# Reading a minibinder interface on adenylate kinase

The starting design is a 68-residue helical minibinder set against adenylate kinase. The structures are models, and every effect on binding is a prediction drawn from them rather than a measurement.

Target sequence: MTLVVLTGIPGSGSTTILNKTLEKVDYLHLNYGDVMTQIALDEGIVENRDQLRKLSPDTQKEIQKLAAAKISEQAQDGNVIVDTHCTISTPKGFLPGLPKWVLEELNPDLFILIEADPDEIIYRRLNDDSRERDIEKAKDIQLHQEMNRAASMAYATLTGATVKIIKNHDNHLPSTIKKMVNLLE

Starting design: SEREERRRRFLQMSNTERNEFFEEEQDRGYSEYQEAKESGASAAAVEEVKEKAIERLDELDEFMAEAQ

In silico complex, binder last:
């Protein structure tokens, strides 16, 4: 039974790729934050998902650990792919999305990074030839994808997992889905 | 008020629903723009379609950041 972590920045097309891949493979899809929210609701810690962000850091850490344990338990009964953040960009820098207490419980076998060219992401947002004014956005996207690569390799060192980058180029969706299916078969 | 209702609706979504909604809205904006360009509409009308789509995506970026 295989536990896979999938990530992609907003606009990379990762959700479309994931959903089309799930049509062709026998994997249970979970979202890390949604598992956390459901645990917090079931335990009566929150009444809605909006309250989750307002919990103390210690309580959030406990819910993170419970979510990792639940996802890992599910992966004993079948193949699981969980989408989450490998890094979180903040004004103070990048935070690891999978800290030690999460990795210890989760113990994934494979990290899949869905990447897209920054120019293609910006183009999907209907920016035509405004590259000069969007140069900072492209640089931020590129840096975030590079940080996800670096973080994922560190996570792989701690878990024994492998890291696979899947490039989502415009007009290559069937080829991308084939690569995903081959990877998950 | 309409913006506030859209915000509340988005923030009540699961992360899975938010991710799907974001990509659907991105695709919709792109399609609307391409259809306007191919329809023979005036340059001003095409530009208006583009600007409204950009505004929706910028709003979603704000909602996504708040949901984090």
């Amino acid at each position: 039974m295989t536990l896979v972590v999938l990530t992609g920045i907003p606009g990379s097309g990762s959700t479309t790729i994931l959903n089309k891949t799930l049509e062709k493979v026998d994997y249970l899809h979970l979202n890390y934050g949604d598992v956390m929210t459901q645990i917090a609701l079931d335990e009566g810690i929150v009444e809605n998902r909006d309250q989750l962000r307002k919990l103390s850091p210690d309580t959030q850490k406990e819910i993170q650990k419970l979510a990792a344990a639940k996802i890992s338990e599910q992966a004993q009964d079948g193949n699981v792919i969980v989408d989450t953040h490998c890094t979180i960009s903040t004004p103070k820098g990048f935070l690891p999305g999978l800290p030690k207490w999460v990795l210890e419980e989760l113990n994934p076998d494979l990290f899949i990074l869905i990447e897209a060219d920054p120019d293609e992401i910006i183009y999907r947002r209907l920016n035509d030839d405004s590259r000069e004014r969007d140069i900072e956005k492209a640089k931020d996207i590129q840096l975030h994808q590079e940080m996800n690569r670096a973080a994922s390799m560190a996570y792989a060192t701690l878990t024994g997992a492998t890291v696979k980058i899947i490039k989502n180029h415009d007009n290559h969706l069937p080829s991308t889905i084939k690569k995903m299916v081959n990877l998950l078969e | 008020s309409e913006r506030e209702e859209r915000r509340r609706r988005f923030l009540q979504m699961s992360n899975t629903e938010r991710n799907e909604f974001f990509e659907e809205e991105q695709d919709r904006g792109y399609s609307e723009y391409q259809e306007a360009k191919e329809s023979g509409a005036s340059a001003a009308a095409v530009e208006e379609v583009k600007e409204k789509a950009i505004e929706r995506l910028d709003e979603l970026d704000e909602f996504m950041a708040e949901a984090q």

The binder's second helix runs from the target's Asp34, past Gly13 to Thr16, and on to Tyr123 and Arg124. Its third helix lies along the target's Arg125 and Leu126, and its tail reaches Arg53.

## The tail and the arginines

The first variant puts glutamine in place of the binder's Glu66, whose backbone hydrogen-bonds to the target's Arg53. Predicted affinity holds steady. Glutamine keeps the bond, as a backbone contact would suggest, and the starting design stays.

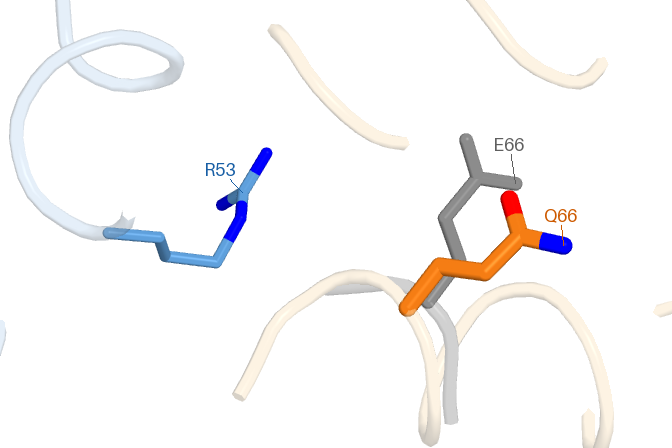
Glutamine in place of Glu66 beside Arg53, with the old side chain gray, the new one orange and the target's residues blue. Here and below, any dashes link polar atoms that lie close in one sampled model; only those that persist from model to model count as bonds in the text.

Next comes methionine in place of the binder's Gln26, which rests against the target's Arg124. Predicted affinity increases, making this the best design so far. Methionine touches the target's Gly11 and Arg125 as well as Arg124. Arginine has a hydrocarbon stem beneath its charged tip, and a flexible, nonpolar neighbor probably suits that surface.

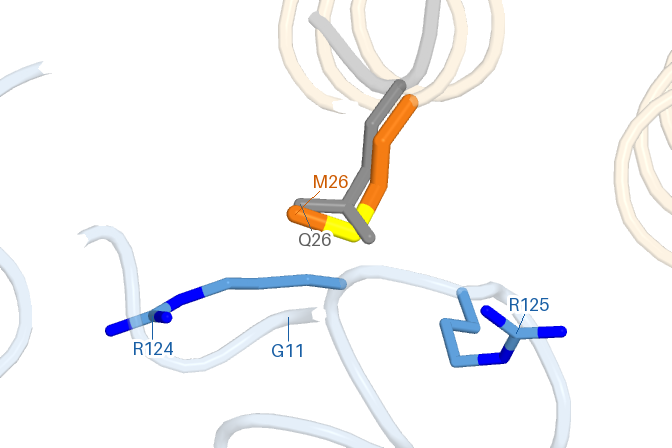
Methionine in place of Gln26, with the target's Gly11, Arg124 and Arg125.

With Met26 carried forward, glutamate goes in place of the binder's Asp61, a salt-bridge partner of the target's Arg125. The variant comes out behind in the prediction. Glutamate keeps the bridge and packs against the arginine, while the binder's Met64 meets the target's Pro10. The contacts don't explain the loss, though the longer side chain may cost more to hold still.

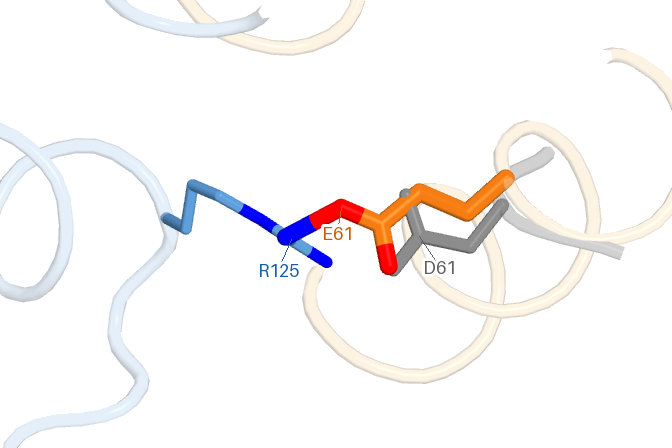
Glutamate in place of Asp61, with the target's Arg125.

The binder's Leu57 also leans on that arginine. With phenylalanine in its place, the design ranks about level, and leucine stays. The ring adds contact with the target's Leu126, and the binder's Tyr30 reaches Arg124. However, Met26 loses the target's Gly11 and Arg124, and the binder's Lys50 loses a salt bridge to Asp128. Gains and losses may cancel.

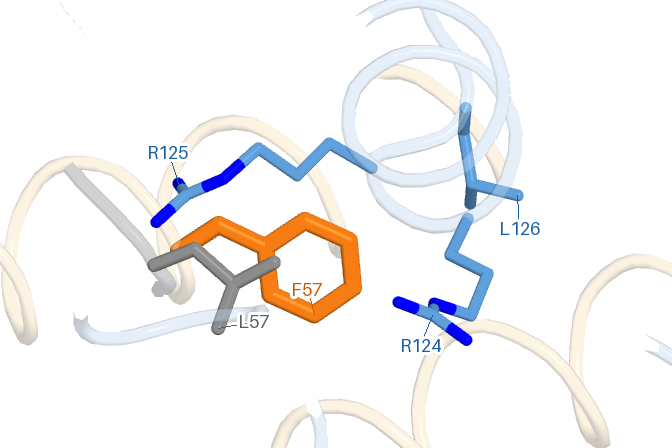
Phenylalanine in place of Leu57, with the target's Arg124, Arg125 and Leu126.

Aspartate in place of the binder's Met26 puts a charge against the target's Gly11, Arg124 and Arg125. The modelled interaction gets weaker. Both the new aspartate and the binder's Asp27 form salt bridges with Arg124, but methionine's packing disappears, and the binder's Tyr30 and Tyr33 lose touch with Tyr123 and Leu126, respectively. Nonpolar coverage seems more valuable here than charge pairing.

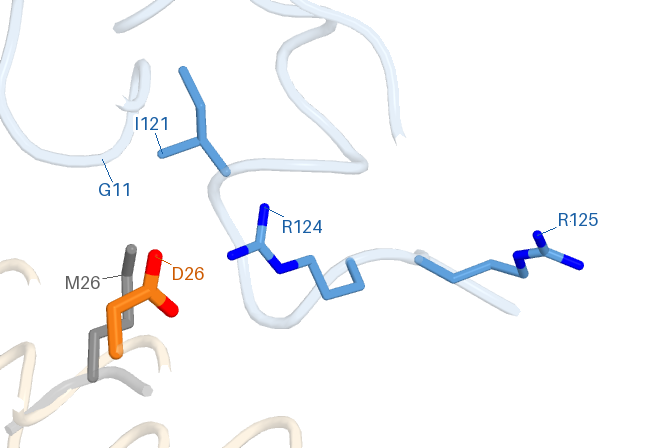
Aspartate in place of Met26, with the target's Gly11, Ile121, Arg124 and Arg125.

## Around the glycine-rich loop

The binder's Glu23 packs against the target's Gly13 and Thr15, and hydrogen-bonds to the backbone of Ser14, Thr15 and Thr16 and to the Thr16 side chain. With phenylalanine in its place, predicted affinity decreases sharply, and the model cannot place the binder reliably. Backbone NH groups at the start of a helix make a natural nest for a negative charge. A bulky ring cannot take over those bonds, which likely accounts for the drop.

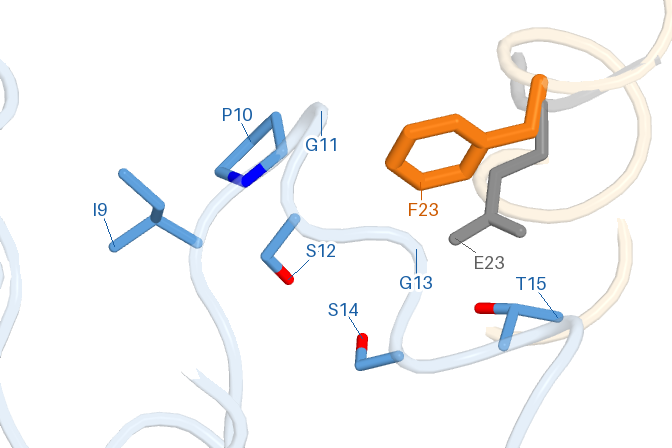
Phenylalanine in place of Glu23, laid onto the earlier design's pose, with the target's Ile9 through Thr15.

## Charged and polar edges

Back at the binder's Asp61, isoleucine replaces the partner of the target's Arg125. This variant ranks lower. Isoleucine only grazes the target's Tyr123, and the bridge is gone; elsewhere, a new one between the binder's Asp58 and the target's Lys137 comes with other contacts lost. Since glutamate also fell behind in the prediction, this position appears to favor an acid that is also short.

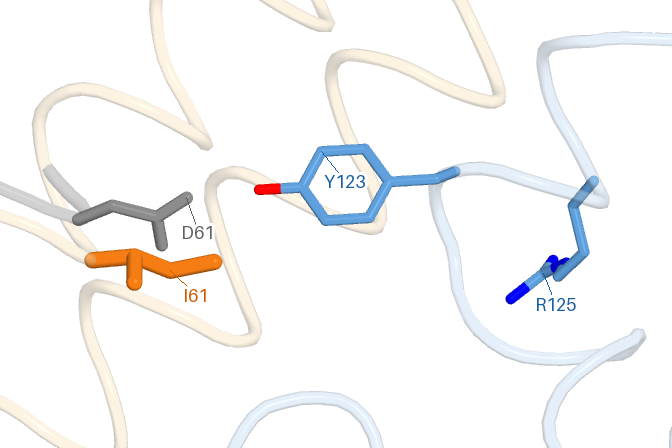
Isoleucine in place of Asp61, with the target's Tyr123 and Arg125.

The binder's Ser14, in the loop before the second helix, just brushes the target's Asp34 and Arg49. Aspartate in its place leaves the design far behind in the prediction. The new side chain presses against Asp34, so repulsion between the two acids is a plausible cause, especially as that target residue also bonds to the binder's Asn15 and Thr16.

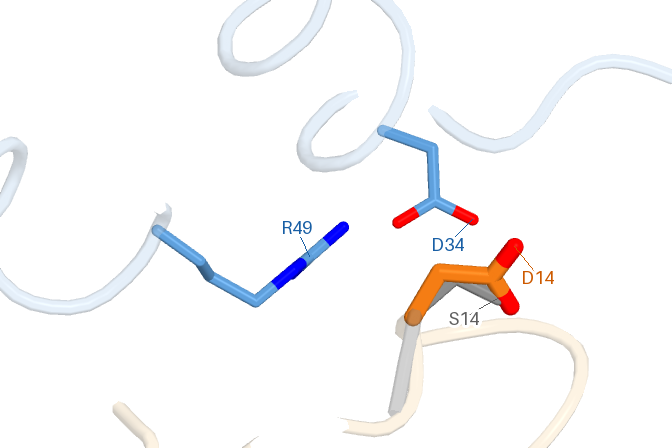
Aspartate in place of Ser14, with the target's Asp34 and Arg49.

Glutamate in place of the binder's Lys50 reverses a charge on a residue that packs against the target's Leu126 and forms salt bridges with Asp128 and Asp129. Predicted affinity decreases. The packing survives, but both bridges vanish, and an acid probably sits poorly beside two others.

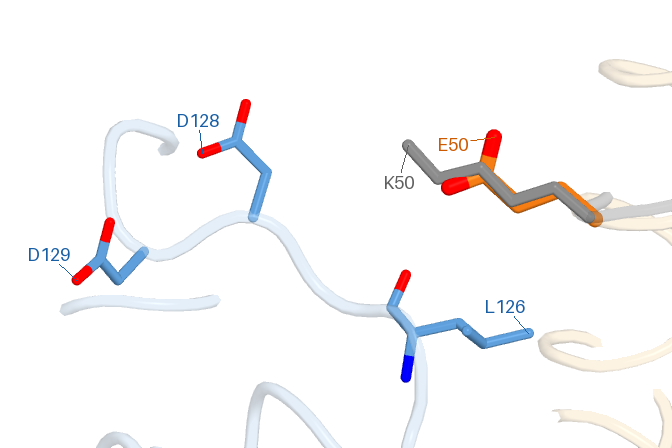
Glutamate in place of Lys50, with the target's Leu126, Asp128 and Asp129.

## The surface from Tyr123 to Leu126

The binder's Tyr30 lies against the target's Tyr123. Phenylalanine in its place leaves the modelled interaction essentially unchanged, so tyrosine remains. The ring now also touches the target's Arg124 and Leu126, while the binder's Lys50 loses its bridge to Asp128. The hydroxyl appears to contribute little.

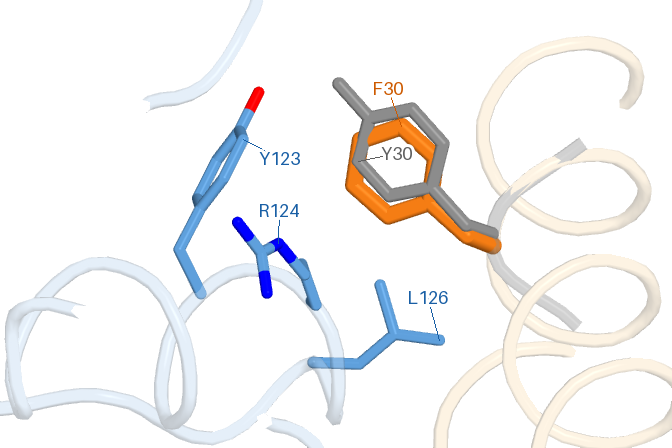
Phenylalanine in place of Tyr30, with the target's Tyr123, Arg124 and Leu126.

Alanine then goes in place of the binder's Ile54, which packs against the target's Leu126. It comes out ahead in the prediction and joins Met26 in the best design so far. Alanine still touches Leu126. The binder's Asp58 gains a salt bridge to the target's Lys137, and Met64 meets Pro10, although Arg7 nears the like-charged Arg53 and the Met26–Arg125 and Lys50–Asp128 contacts go.

Less bulk may let the helix settle more comfortably, and alanine itself favors helices. The new contacts cannot be the whole explanation, since the same bridge and packing appeared with isoleucine at 61.

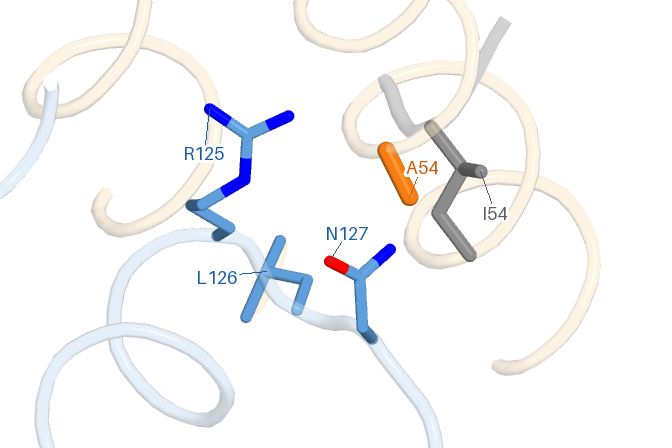
Alanine in place of Ile54, with the target's Arg125, Leu126 and Asn127.

On this new background, phenylalanine again goes in place of the binder's Tyr30, still resting on the target's Tyr123. Predicted affinity is much the same, and tyrosine is kept. Phenylalanine once more adds the target's Arg124 and Leu126, suggesting that either ring serves.

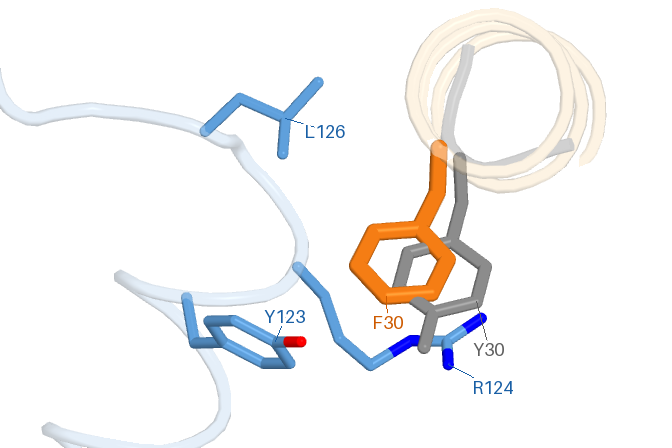
Phenylalanine in place of Tyr30 in the Ala54 design, with the target's Tyr123, Arg124 and Leu126.

## The connecting loop and the rim

Threonine in place of the binder's Ser14 adds a methyl group where serine skims the target's Asp34 and Arg49. The two designs rank alike, and serine stays. Threonine makes the same faint contacts, so there seems to be room for the methyl.

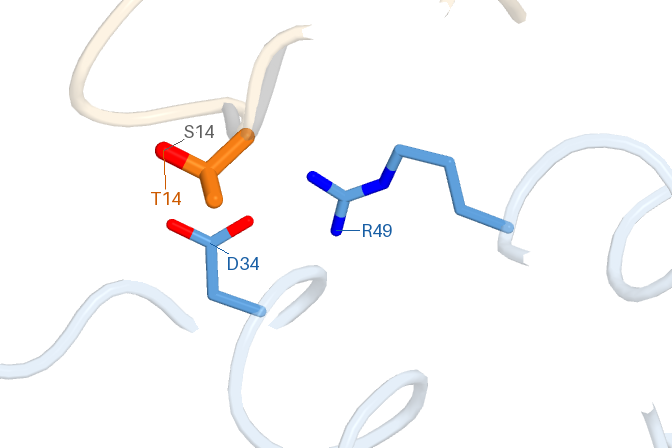
Threonine in place of Ser14, with the target's Asp34 and Arg49.

With valine in place of that same lightly touching serine, the modelled interaction gets much weaker, and no dependable pose emerges. Valine is shaped like threonine but lacks its hydroxyl, as does aspartate. That points to the hydroxyl, which may cap the binder's second helix and position the residues that bond to the target's Asp34.

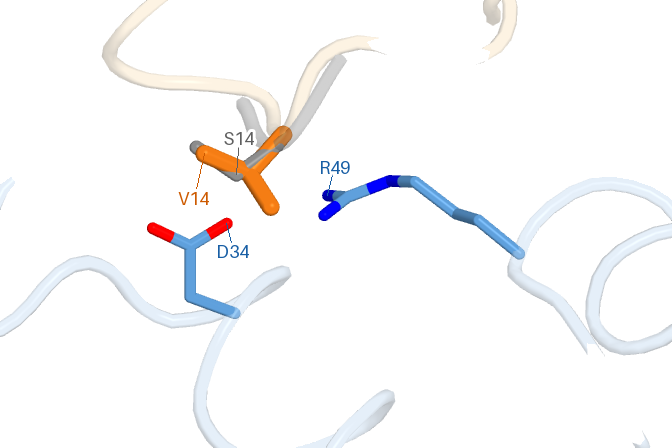
Valine in place of Ser14, with the target's Asp34 and Arg49.

The binder's Glu51 forms a salt bridge with the target's Arg131. Aspartate in its place makes no appreciable difference to predicted affinity, and glutamate is retained. The shorter acid has no lasting contact with the target, so the bridge probably adds little.

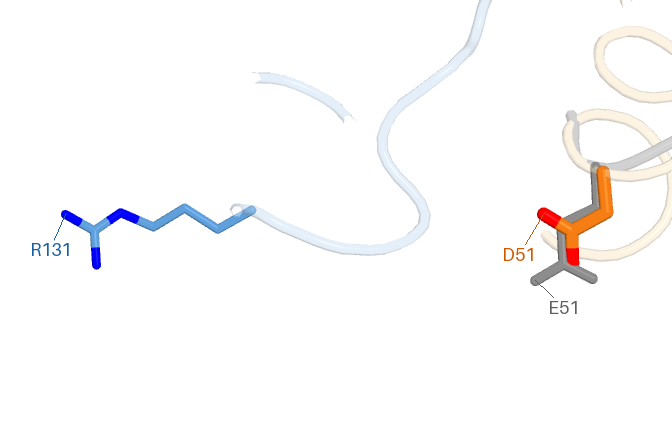
Aspartate in place of Glu51, with the target's Arg131.

## What the target favors

The best design overall carries methionine in place of Gln26 and alanine in place of Ile54. It ranks far higher than the start in the prediction, with a confidently modelled interface.

Final design: SEREERRRRFLQMSNTERNEFFEEEMDRGYSEYQEAKESGASAAAVEEVKEKAAERLDELDEFMAEAQ

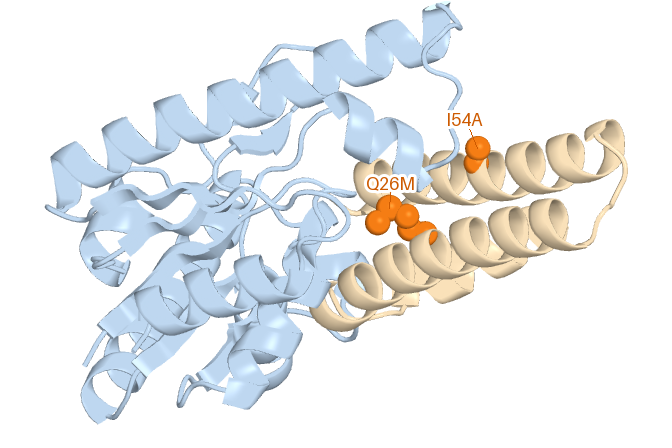
The final complex, with the target pale blue, the binder pale orange and the changed side chains as orange spheres.

The predictions favor keeping the binder's Glu23 in its nest at the target's Ser14 to Thr16, and a small hydroxyl side chain at binder position 14, just ahead of the bonds to the target's Asp34. Along the target's Tyr123 to Leu126, they favor methionine at binder position 26, alanine at 54 and aspartate at 61, with either tyrosine or phenylalanine at 30 and leucine or phenylalanine at 57. The tested changes at 51 and 66 matter little.

In these models, the things to avoid on the binder are acids at 14, 26 and 50, valine at 14, a bulky ring at 23, and a longer or nonpolar replacement for Asp61.